# A nanobody against Na(+)-translocating NADH-quinone reductase subunit B

The surface this nanobody covered was a lysine-bearing loop and the face of the helix that follows it, on Na(+)-translocating NADH-quinone reductase subunit B from Alteromonadales. Every structure and binding outcome here was predicted by modelling, and none was measured.

Target, possibly one domain of the protein: MEVTMQLSEIKLAISQQTKHPTIISYADSNHYLLGVEDLRGNFYSVRNKAGKQLSLHSIKQAEVLLKQQGIHYAMIEIQTAYDEMIGNSSASHYHYRVEF

Starting nanobody: EVQLVESGGGLVQPGGSLRLSCAASGFTFSSYEMAWFRQAPGKEREGVSGINFNLDVIYYADSVKGRFTISSDNAKNTVYLQMNSLRPEDTAVYYCARGADDEPVTDDEGLVDYWGKGTLVTVSS

Predicted structure:
Amino acid sequence: MEVTMQLSEIKLAISQQTKHPTIISYADSNHYLLGVEDLRGNFYSVRNKAGKQLSLHSIKQAEVLLKQQGIHYAMIEIQTAYDEMIGNSSASHYHYRVEF
Amino acid sequence: EVQLVESGGGLVQPGGSLRLSCAASGFTFSSYEMAWFRQAPGKEREGVSGINFNLDVIYYADSVKGRFTISSDNAKNTVYLQMNSLRPEDTAVYYCARGADDEPVTDDEGLVDYWGKGTLVTVSS
Repeated sequence: MEVTMQLSEIKLAISQQTKHPTIISYADSNHYLLGVEDLRGNFYSVRNKAGKQLSLHSIKQAEVLLKQQGIHYAMIEIQTAYDEMIGNSSASHYHYRVEF
Repeated sequence: EVQLVESGGGLVQPGGSLRLSCAASGFTFSSYEMAWFRQAPGKEREGVSGINFNLDVIYYADSVKGRFTISSDNAKNTVYLQMNSLRPEDTAVYYCARGADDEPVTDDEGLVDYWGKGTLVTVSS
């Protein structure tokens, strides 16, 4: 099942504390995704109005967008290009929390 | 041909107000992020504010929040920056900028496709 969301939906999605704002960082590229991740590790990516997955060039860009939505923290998940290529988005990889 | 033309700069006393305009042509205005950057003498160019129509987002640098307001008139392909409560440290050349496609620019000038020529704002008594 395809799971997508608009940027404006993140704050509601995390309000029940069953999902967290998440930035996926691809360690071997300058490529970042923004969305939410649930407690089972499912990632719900932000897309724009045209349905294109939002892809960012820095964690700073993600922080600016989240702050505009009233959100001042995120989980950073580090993945490799191999994980992306085989569709592995498991939350078992490296995580850390940032506040901003 | 893509063109961005800023206007509305000038000399103003501290606490005063100015409204900058950026008239855009040669592209579909609402398909891009439009942003204002500024460069003070001796400093690097910095992001001030932006409006992204595809994400429905308006953002501001912390230094200008509450004092500056970005807006647009899409029928006129024009972006505005209302600057209130101006301070001497707001003195700079202000640039209109367009990002590539639907990608966010935020404060990263490396993501800007086209720059205007700039309009000078001087805040001094």

Numbering runs sequentially along each chain, without an antibody scheme. The binder's CDR2 lay against the target's Asn48, Lys49 and helix, while CDR3 reached from Asn48 and Lys52 to His57 and the helix's early turns. Each variant was made from the best design so far, the template, and compared with it.

## 1. D107Q + L111H

In CDR3, Asp107 formed a salt bridge with the target's Lys60, and Leu111 rested on its His57. When both swaps went into the binder, predicted affinity fell. The variant had no reliable pose, so the lost charge pair and the more polar side chain at 111 were only suspects.

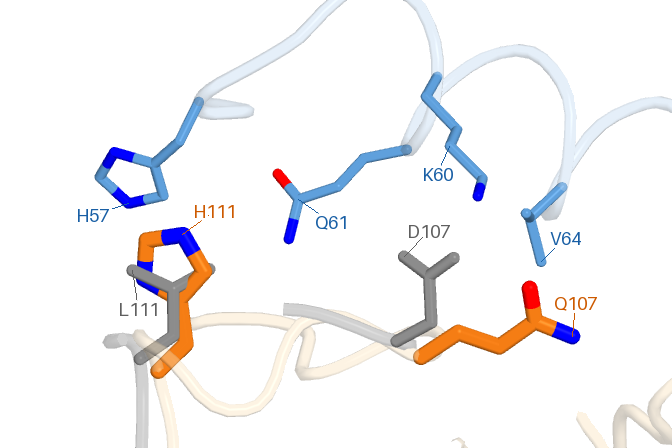
D107Q + L111H near His57, Lys60 and Gln61, with old side chains gray, new ones orange and target residues blue. The close-ups each come from a single predicted structure, whose polar contacts are dashed; the description keeps to bonds found in a majority of the models.

## 2. E103T

Glu103 in CDR3 only grazed the target's Ser55 and His57. When E103T was introduced, modelled binding was essentially unchanged, and the template stayed. Thr103 found no lasting partner, although the binder's Val57 picked up the target's Leu65. The glutamate had apparently contributed little.

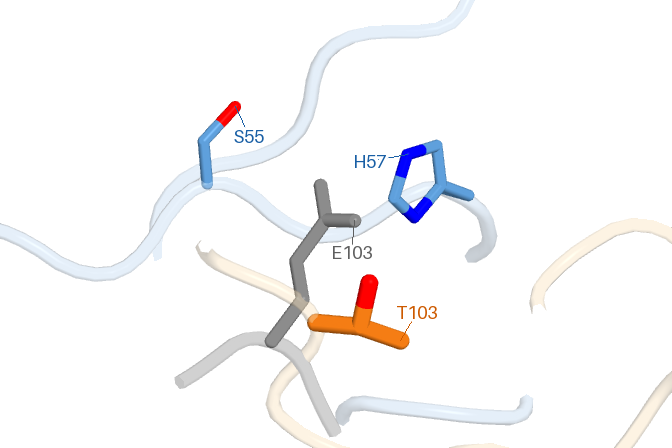
E103T beside the target's Ser55 and His57.

## 3. F53Q + D56F + V57T

In CDR2, Phe53 held the target's Lys49 through a backbone hydrogen bond, Asp56 paired with that lysine's charge, and Val57 leaned on the target's Gln68. With all three swaps, the binder's expected affinity dropped sharply. No dependable pose emerged. Losing the salt bridge or making position 57 more polar could each have hurt.

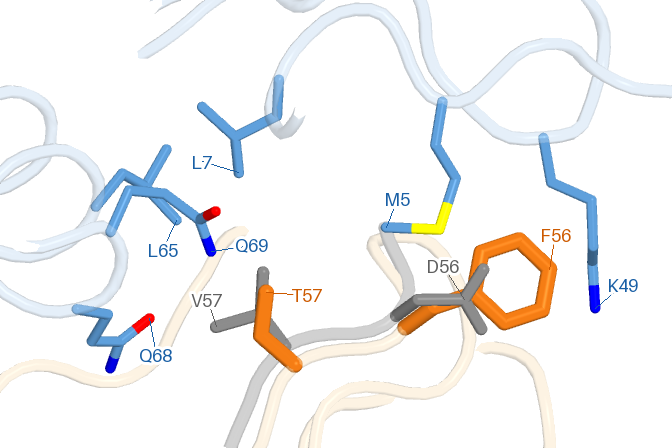
D56F and V57T with the target's Lys49, Leu65 and Gln68.

## 4. N54L

Asn54 in CDR2 made a backbone-to-backbone hydrogen bond with the target's Lys49. Putting N54L into the binder raised its predicted affinity, and this became the template. Leucine kept the bond and also packed against the target's Asn48, so the gain probably came from extra buried surface around an intact backbone pairing.

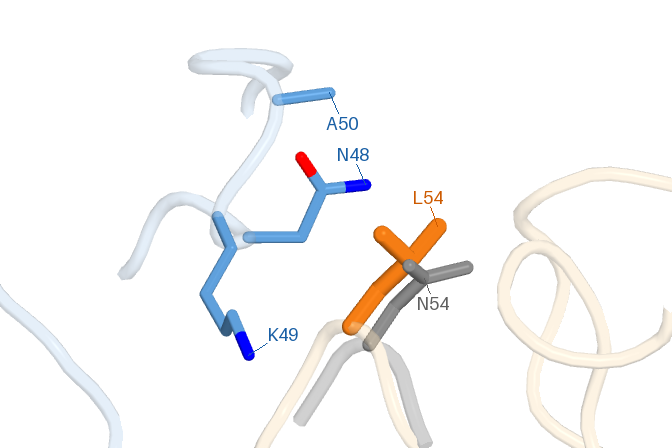
N54L next to the target's Asn48, Lys49 and Ala50.

## 5. D56S + E103T + T106I

The binder's Asp56 lay along the target's Lys49 in a salt bridge, Glu103 now rested on His57, and Thr106 touched Val64 and Leu65 of the helix. Once these swaps entered the template, computed binding improved, and all three were carried forward.

Ser56 hydrogen-bonded to Lys49. Thr103 packed on the target's Leu56 and His57 and hydrogen-bonded to Gln61, while Ile106 covered Lys60, Gln61 and Val64. The binder's Asp101 gained a hydrogen bond to His57, and its Leu55 and Pro104 reached Leu65, the proline leaving the target's Leu54 and Leu56. CDR3 seemed better seated on the helix, but no single swap could take the credit, and E103T alone had been neutral earlier.

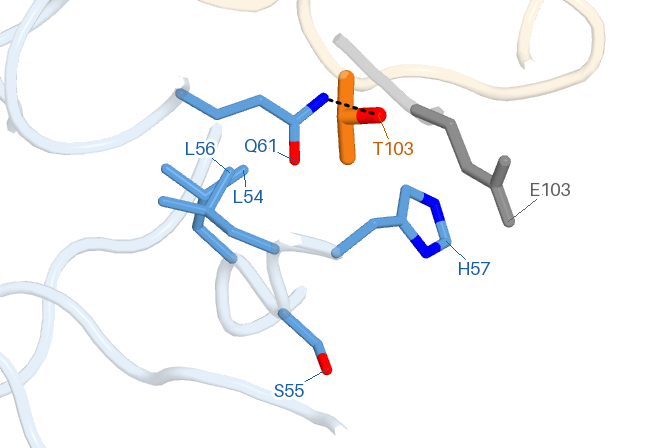
E103T among the target's Leu56, His57 and Gln61.

## 6. D102Y

Asp102 in CDR3 hydrogen-bonded to the target's Asn48 and formed a salt bridge with Lys52. Carrying D102Y, the binder was expected to lose much of its affinity. Its placement became uncertain. A bulky neutral ring presumably could not stand in for a short carboxylate between those polar partners.

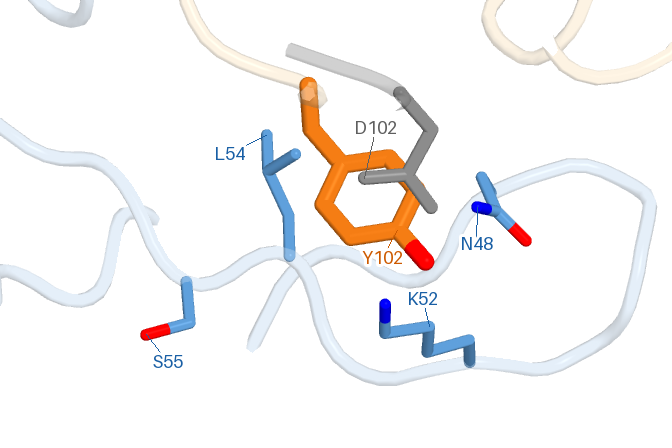
D102Y laid onto the earlier design's pose, near the target's Asn48 and Lys52.

## 7. L55Y + D102I

The binder's Leu55 nestled among the target's Asn48, Leu54 and Leu65, and Asp102 engaged Asn48 and Lys52. When this pair went in, predicted affinity fell steeply, with no trustworthy pose. Isoleucine cannot make the aspartate's polar bonds, and tyrosine may have been too large for the leucine's niche.

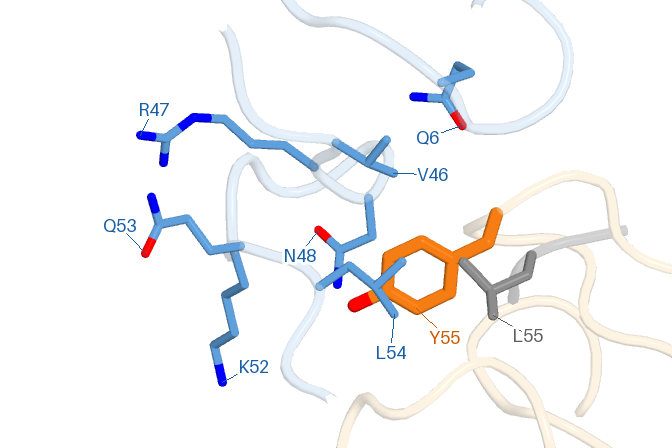
L55Y with the target's Asn48, Lys52 and Leu54.

## 8. L54N + S56D + T103S

The binder's Leu54 and Ser56 held the target's Asn48 and Lys49, while Thr103 met Leu56, His57 and Gln61. Introducing these swaps greatly weakened modelled binding. The complex was too uncertain to read. L54N undid an earlier gain and serine lacks threonine's methyl group, so lost packing was plausible, though the three effects were inseparable.

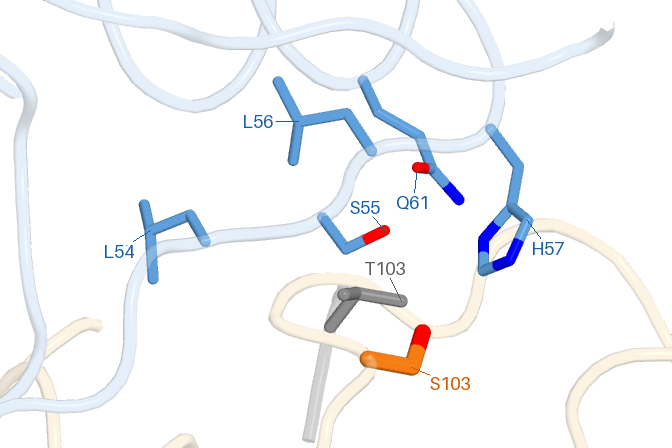
T103S near the target's Leu56, His57 and Gln61.

## 9. D101E + L111F

Both CDR3 residues met the target's His57, Asp101 by a hydrogen bond and Leu111 by packing. With the two swaps aboard, the binder's expected affinity was far lower. No convincing pose was found. Each swap kept the general chemistry but added size, which suggested limited room around the histidine.

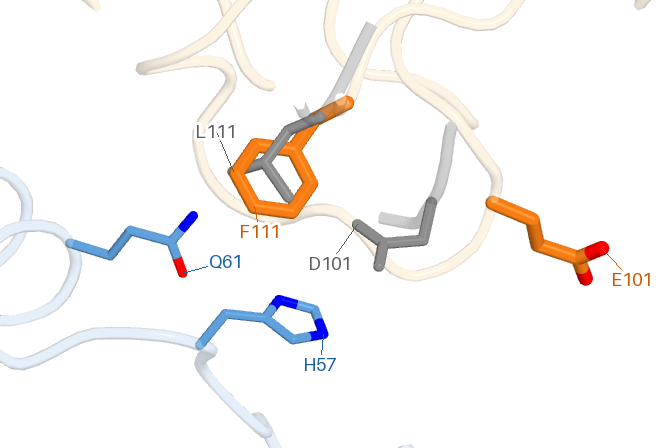
D101E + L111F beside the target's His57 and Gln61.

## 10. L54T + D102L + P104D

The binder's Leu54 lay against the target's Asn48 and Lys49, and Asp102 engaged Asn48 and Lys52. Pro104 touched the helix at Leu65 and made a backbone hydrogen bond to Gln61. When all three were replaced, predicted affinity fell a long way.

The nanobody docked differently, with Asp104 now pairing with Lys52 and neither Thr54 nor Leu102 holding a stable contact. The new salt bridge apparently could not replace the original arrangement.

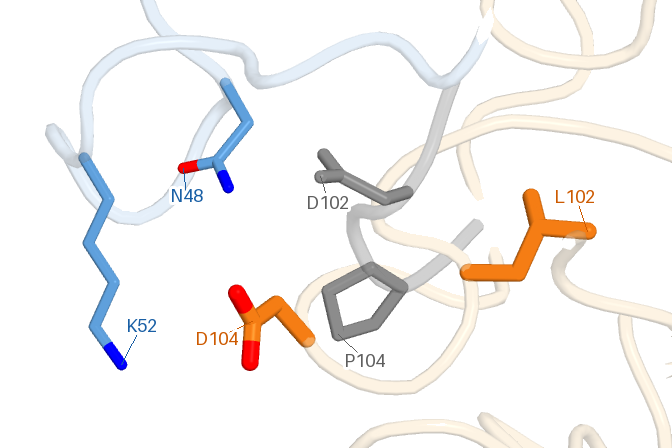
D102L and P104D near the target's Asn48 and Lys52, with the old binder laid onto the new pose.

## 11. V57L + A100S + I106G

The binder's Val57 sat on the target's Leu65 and Gln68, Ala100 had no regular partner, and Ile106 covered Lys60, Gln61 and Val64. With these swaps in the template, computed binding was much weaker, and the pose was unresolved. Glycine removed a whole packing side chain, a likely cost, though the other swaps may have contributed.

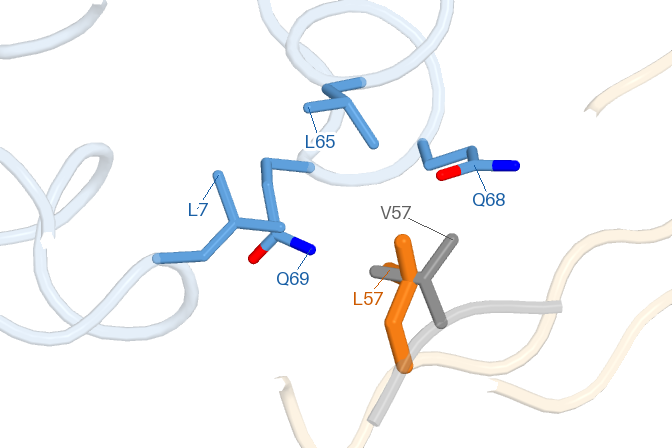
V57L near the target's Leu7, Leu65 and Gln68.

## 12. L55W + S56Y + L111Q

The binder's Leu55 packed on the target's Asn48, Leu54 and Leu65, Ser56 bonded to Lys49, and Leu111 lay on His57. Given these swaps, the binder was expected to bind far less tightly.

Trp55 spread over the target's Arg47, Asn48, Lys52, Gln53 and Leu54 but left Leu65. Tyr56 held nothing consistently, and Gln111 hydrogen-bonded to Gln61. Although Thr103 and Pro104 gained contacts on the target loop, the binder's Leu54 lost both its packing and its backbone bond, and Val57 lost Gln68. The large rings may have levered CDR2 out of register.

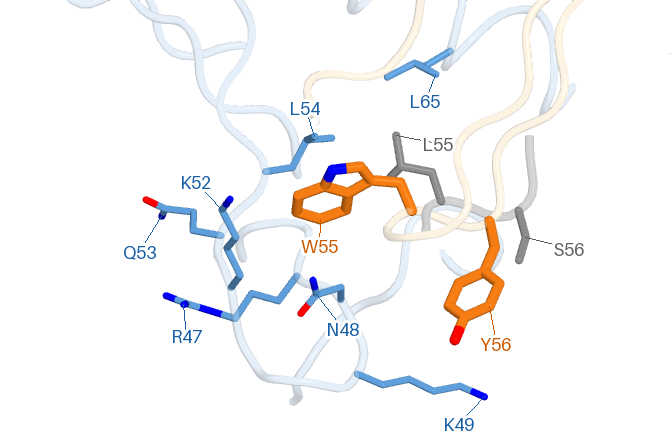
L55W and S56Y against the target's Arg47 to Lys49, Lys52 to Leu54, and Leu65.

## 13. L54H

The binder's Leu54 packed on the target's Asn48 beside its backbone bond to Lys49. Putting histidine there cut predicted affinity severely and left the docking in doubt. Since asparagine had been workable, polarity alone seemed an unlikely cause. The rigid ring may have fitted poorly against the loop.

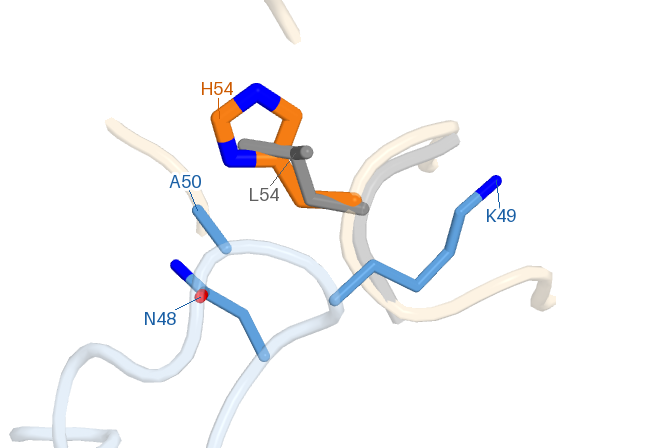
L54H next to the target's Asn48, Lys49 and Ala50.

## 14. L55I + Y59E

In CDR2, Leu55 spanned the target's Asn48, Leu54 and Leu65, and Tyr59 rested on Val64. When the pair was introduced, modelled binding weakened markedly, without a credible pose. A carboxylate is a poor partner for valine, and isoleucine's earlier branch point may also have spoiled the fit.

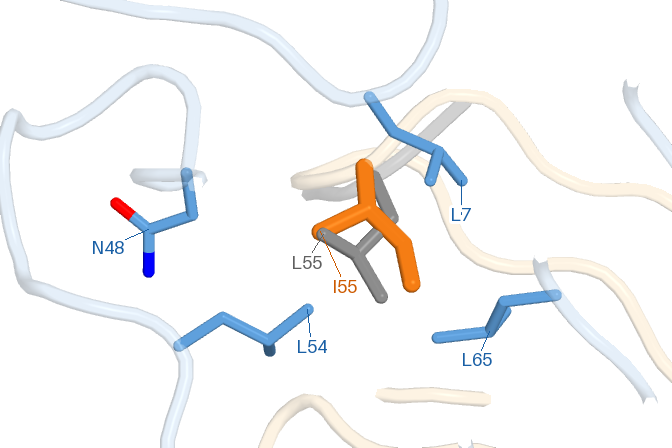
L55I among the target's Leu7, Asn48, Leu54 and Leu65.

## 15. I106G

Ile106 in CDR3 lay across the target's Lys60, Gln61 and Val64. With glycine there, the binder's expected affinity plunged. No settled pose remained. This swap was therefore damaging even without its partners from variant 11, probably because it uncovered the helix and loosened CDR3.

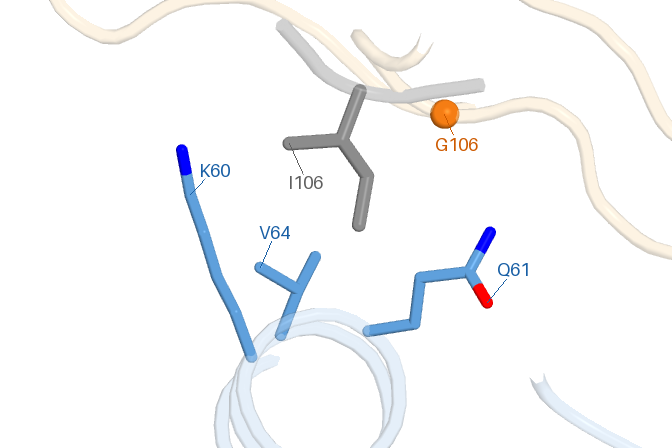
I106G over the target's Lys60, Gln61 and Val64.

## 16. V57T + I58V

The binder's Val57 packed on the target's Leu65 and Gln68, while Ile58 just brushed Gln68. When these swaps went in, predicted affinity fell heavily, and the binder could not be placed reliably. A hydroxyl facing Leu65 might be unfavorable, or shortening Ile58 might have disturbed CDR2. The available contacts did not explain so large a loss.

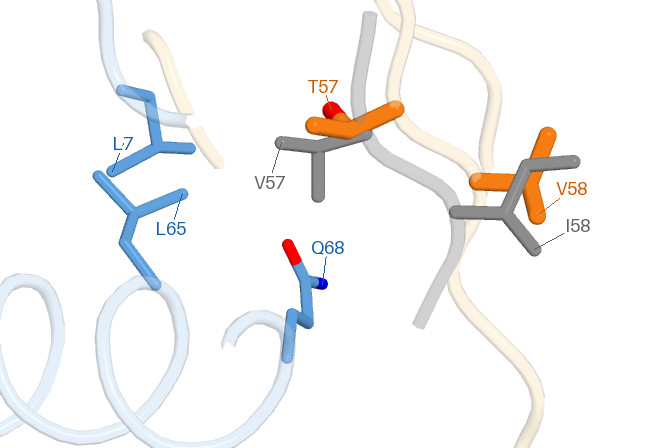
V57T + I58V near the target's Leu7, Leu65 and Gln68.

## 17. S56D + A100R

Ser56 in CDR2 hydrogen-bonded to the target's Lys49, and Ala100 in CDR3 had no persistent contact. Introducing both swaps improved computed binding, and both were kept.

Asp56 again packed on Lys49 and formed a salt bridge, while Arg100 only skimmed the target's His57. The binder's Pro104 added packing on Gln61, and Asp102 lost its salt bridge to Lys52. The restored charge pair was the most visible explanation, but an indirect effect of arginine remained possible. The result also made S56D a less likely culprit in variant 8.

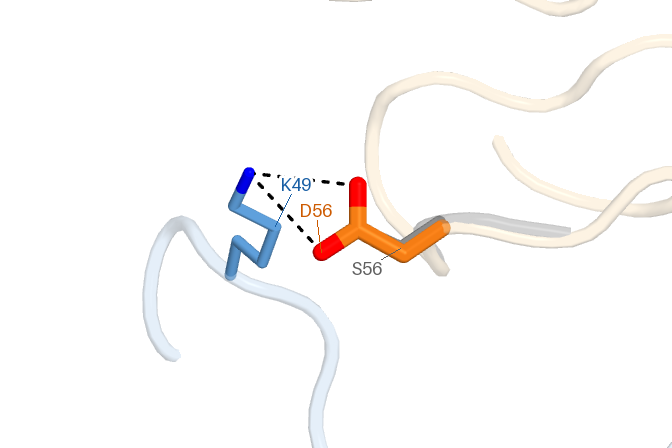
S56D beside the target's Lys49.

## The resulting design

Variant 17 was the best overall, with a confidently modelled interface and predicted binding far better than the start's. It carried N54L + A100R + E103T + T106I, position 56 having returned to aspartate.

Final nanobody: EVQLVESGGGLVQPGGSLRLSCAASGFTFSSYEMAWFRQAPGKEREGVSGINFLLDVIYYADSVKGRFTISSDNAKNTVYLQMNSLRPEDTAVYYCARGRDDTPVIDDEGLVDYWGKGTLVTVSS

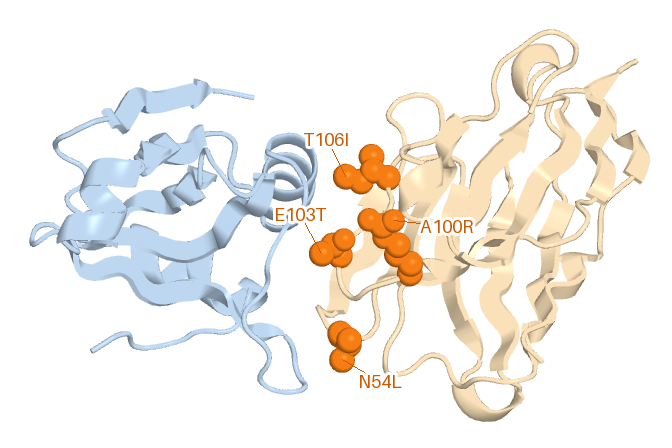
The final complex, target pale blue and binder pale orange, with side chains that differ from the start as orange spheres.

## What this target wants

In CDR2, the predictions favored leucine at 54, packing on the target's Asn48 while the backbone paired with Lys49. Aspartate at 56 complemented that lysine, though serine was workable. The best design also kept Leu55, Val57 and Tyr59 as nonpolar cover for the target's Leu54, Leu65 and Val64.

In CDR3, they favored aspartate at 102, whose hydrogen bond to the target's Asn48 outlasted its salt bridge, and a substantial aliphatic side chain at 106 against the helix. Thr103 and Pro104 supplied packing and hydrogen bonds around the target's Gln61, while Asp101 and Leu111 held His57.

The clearest things to avoid, each predicted to be very costly alone, were histidine at 54, tyrosine at 102 and glycine at 106. Aromatic rings at 55 or 56, threonine at 57 and replacements of Leu111 also accompanied predicted losses, but always alongside other swaps, so those warnings were less certain.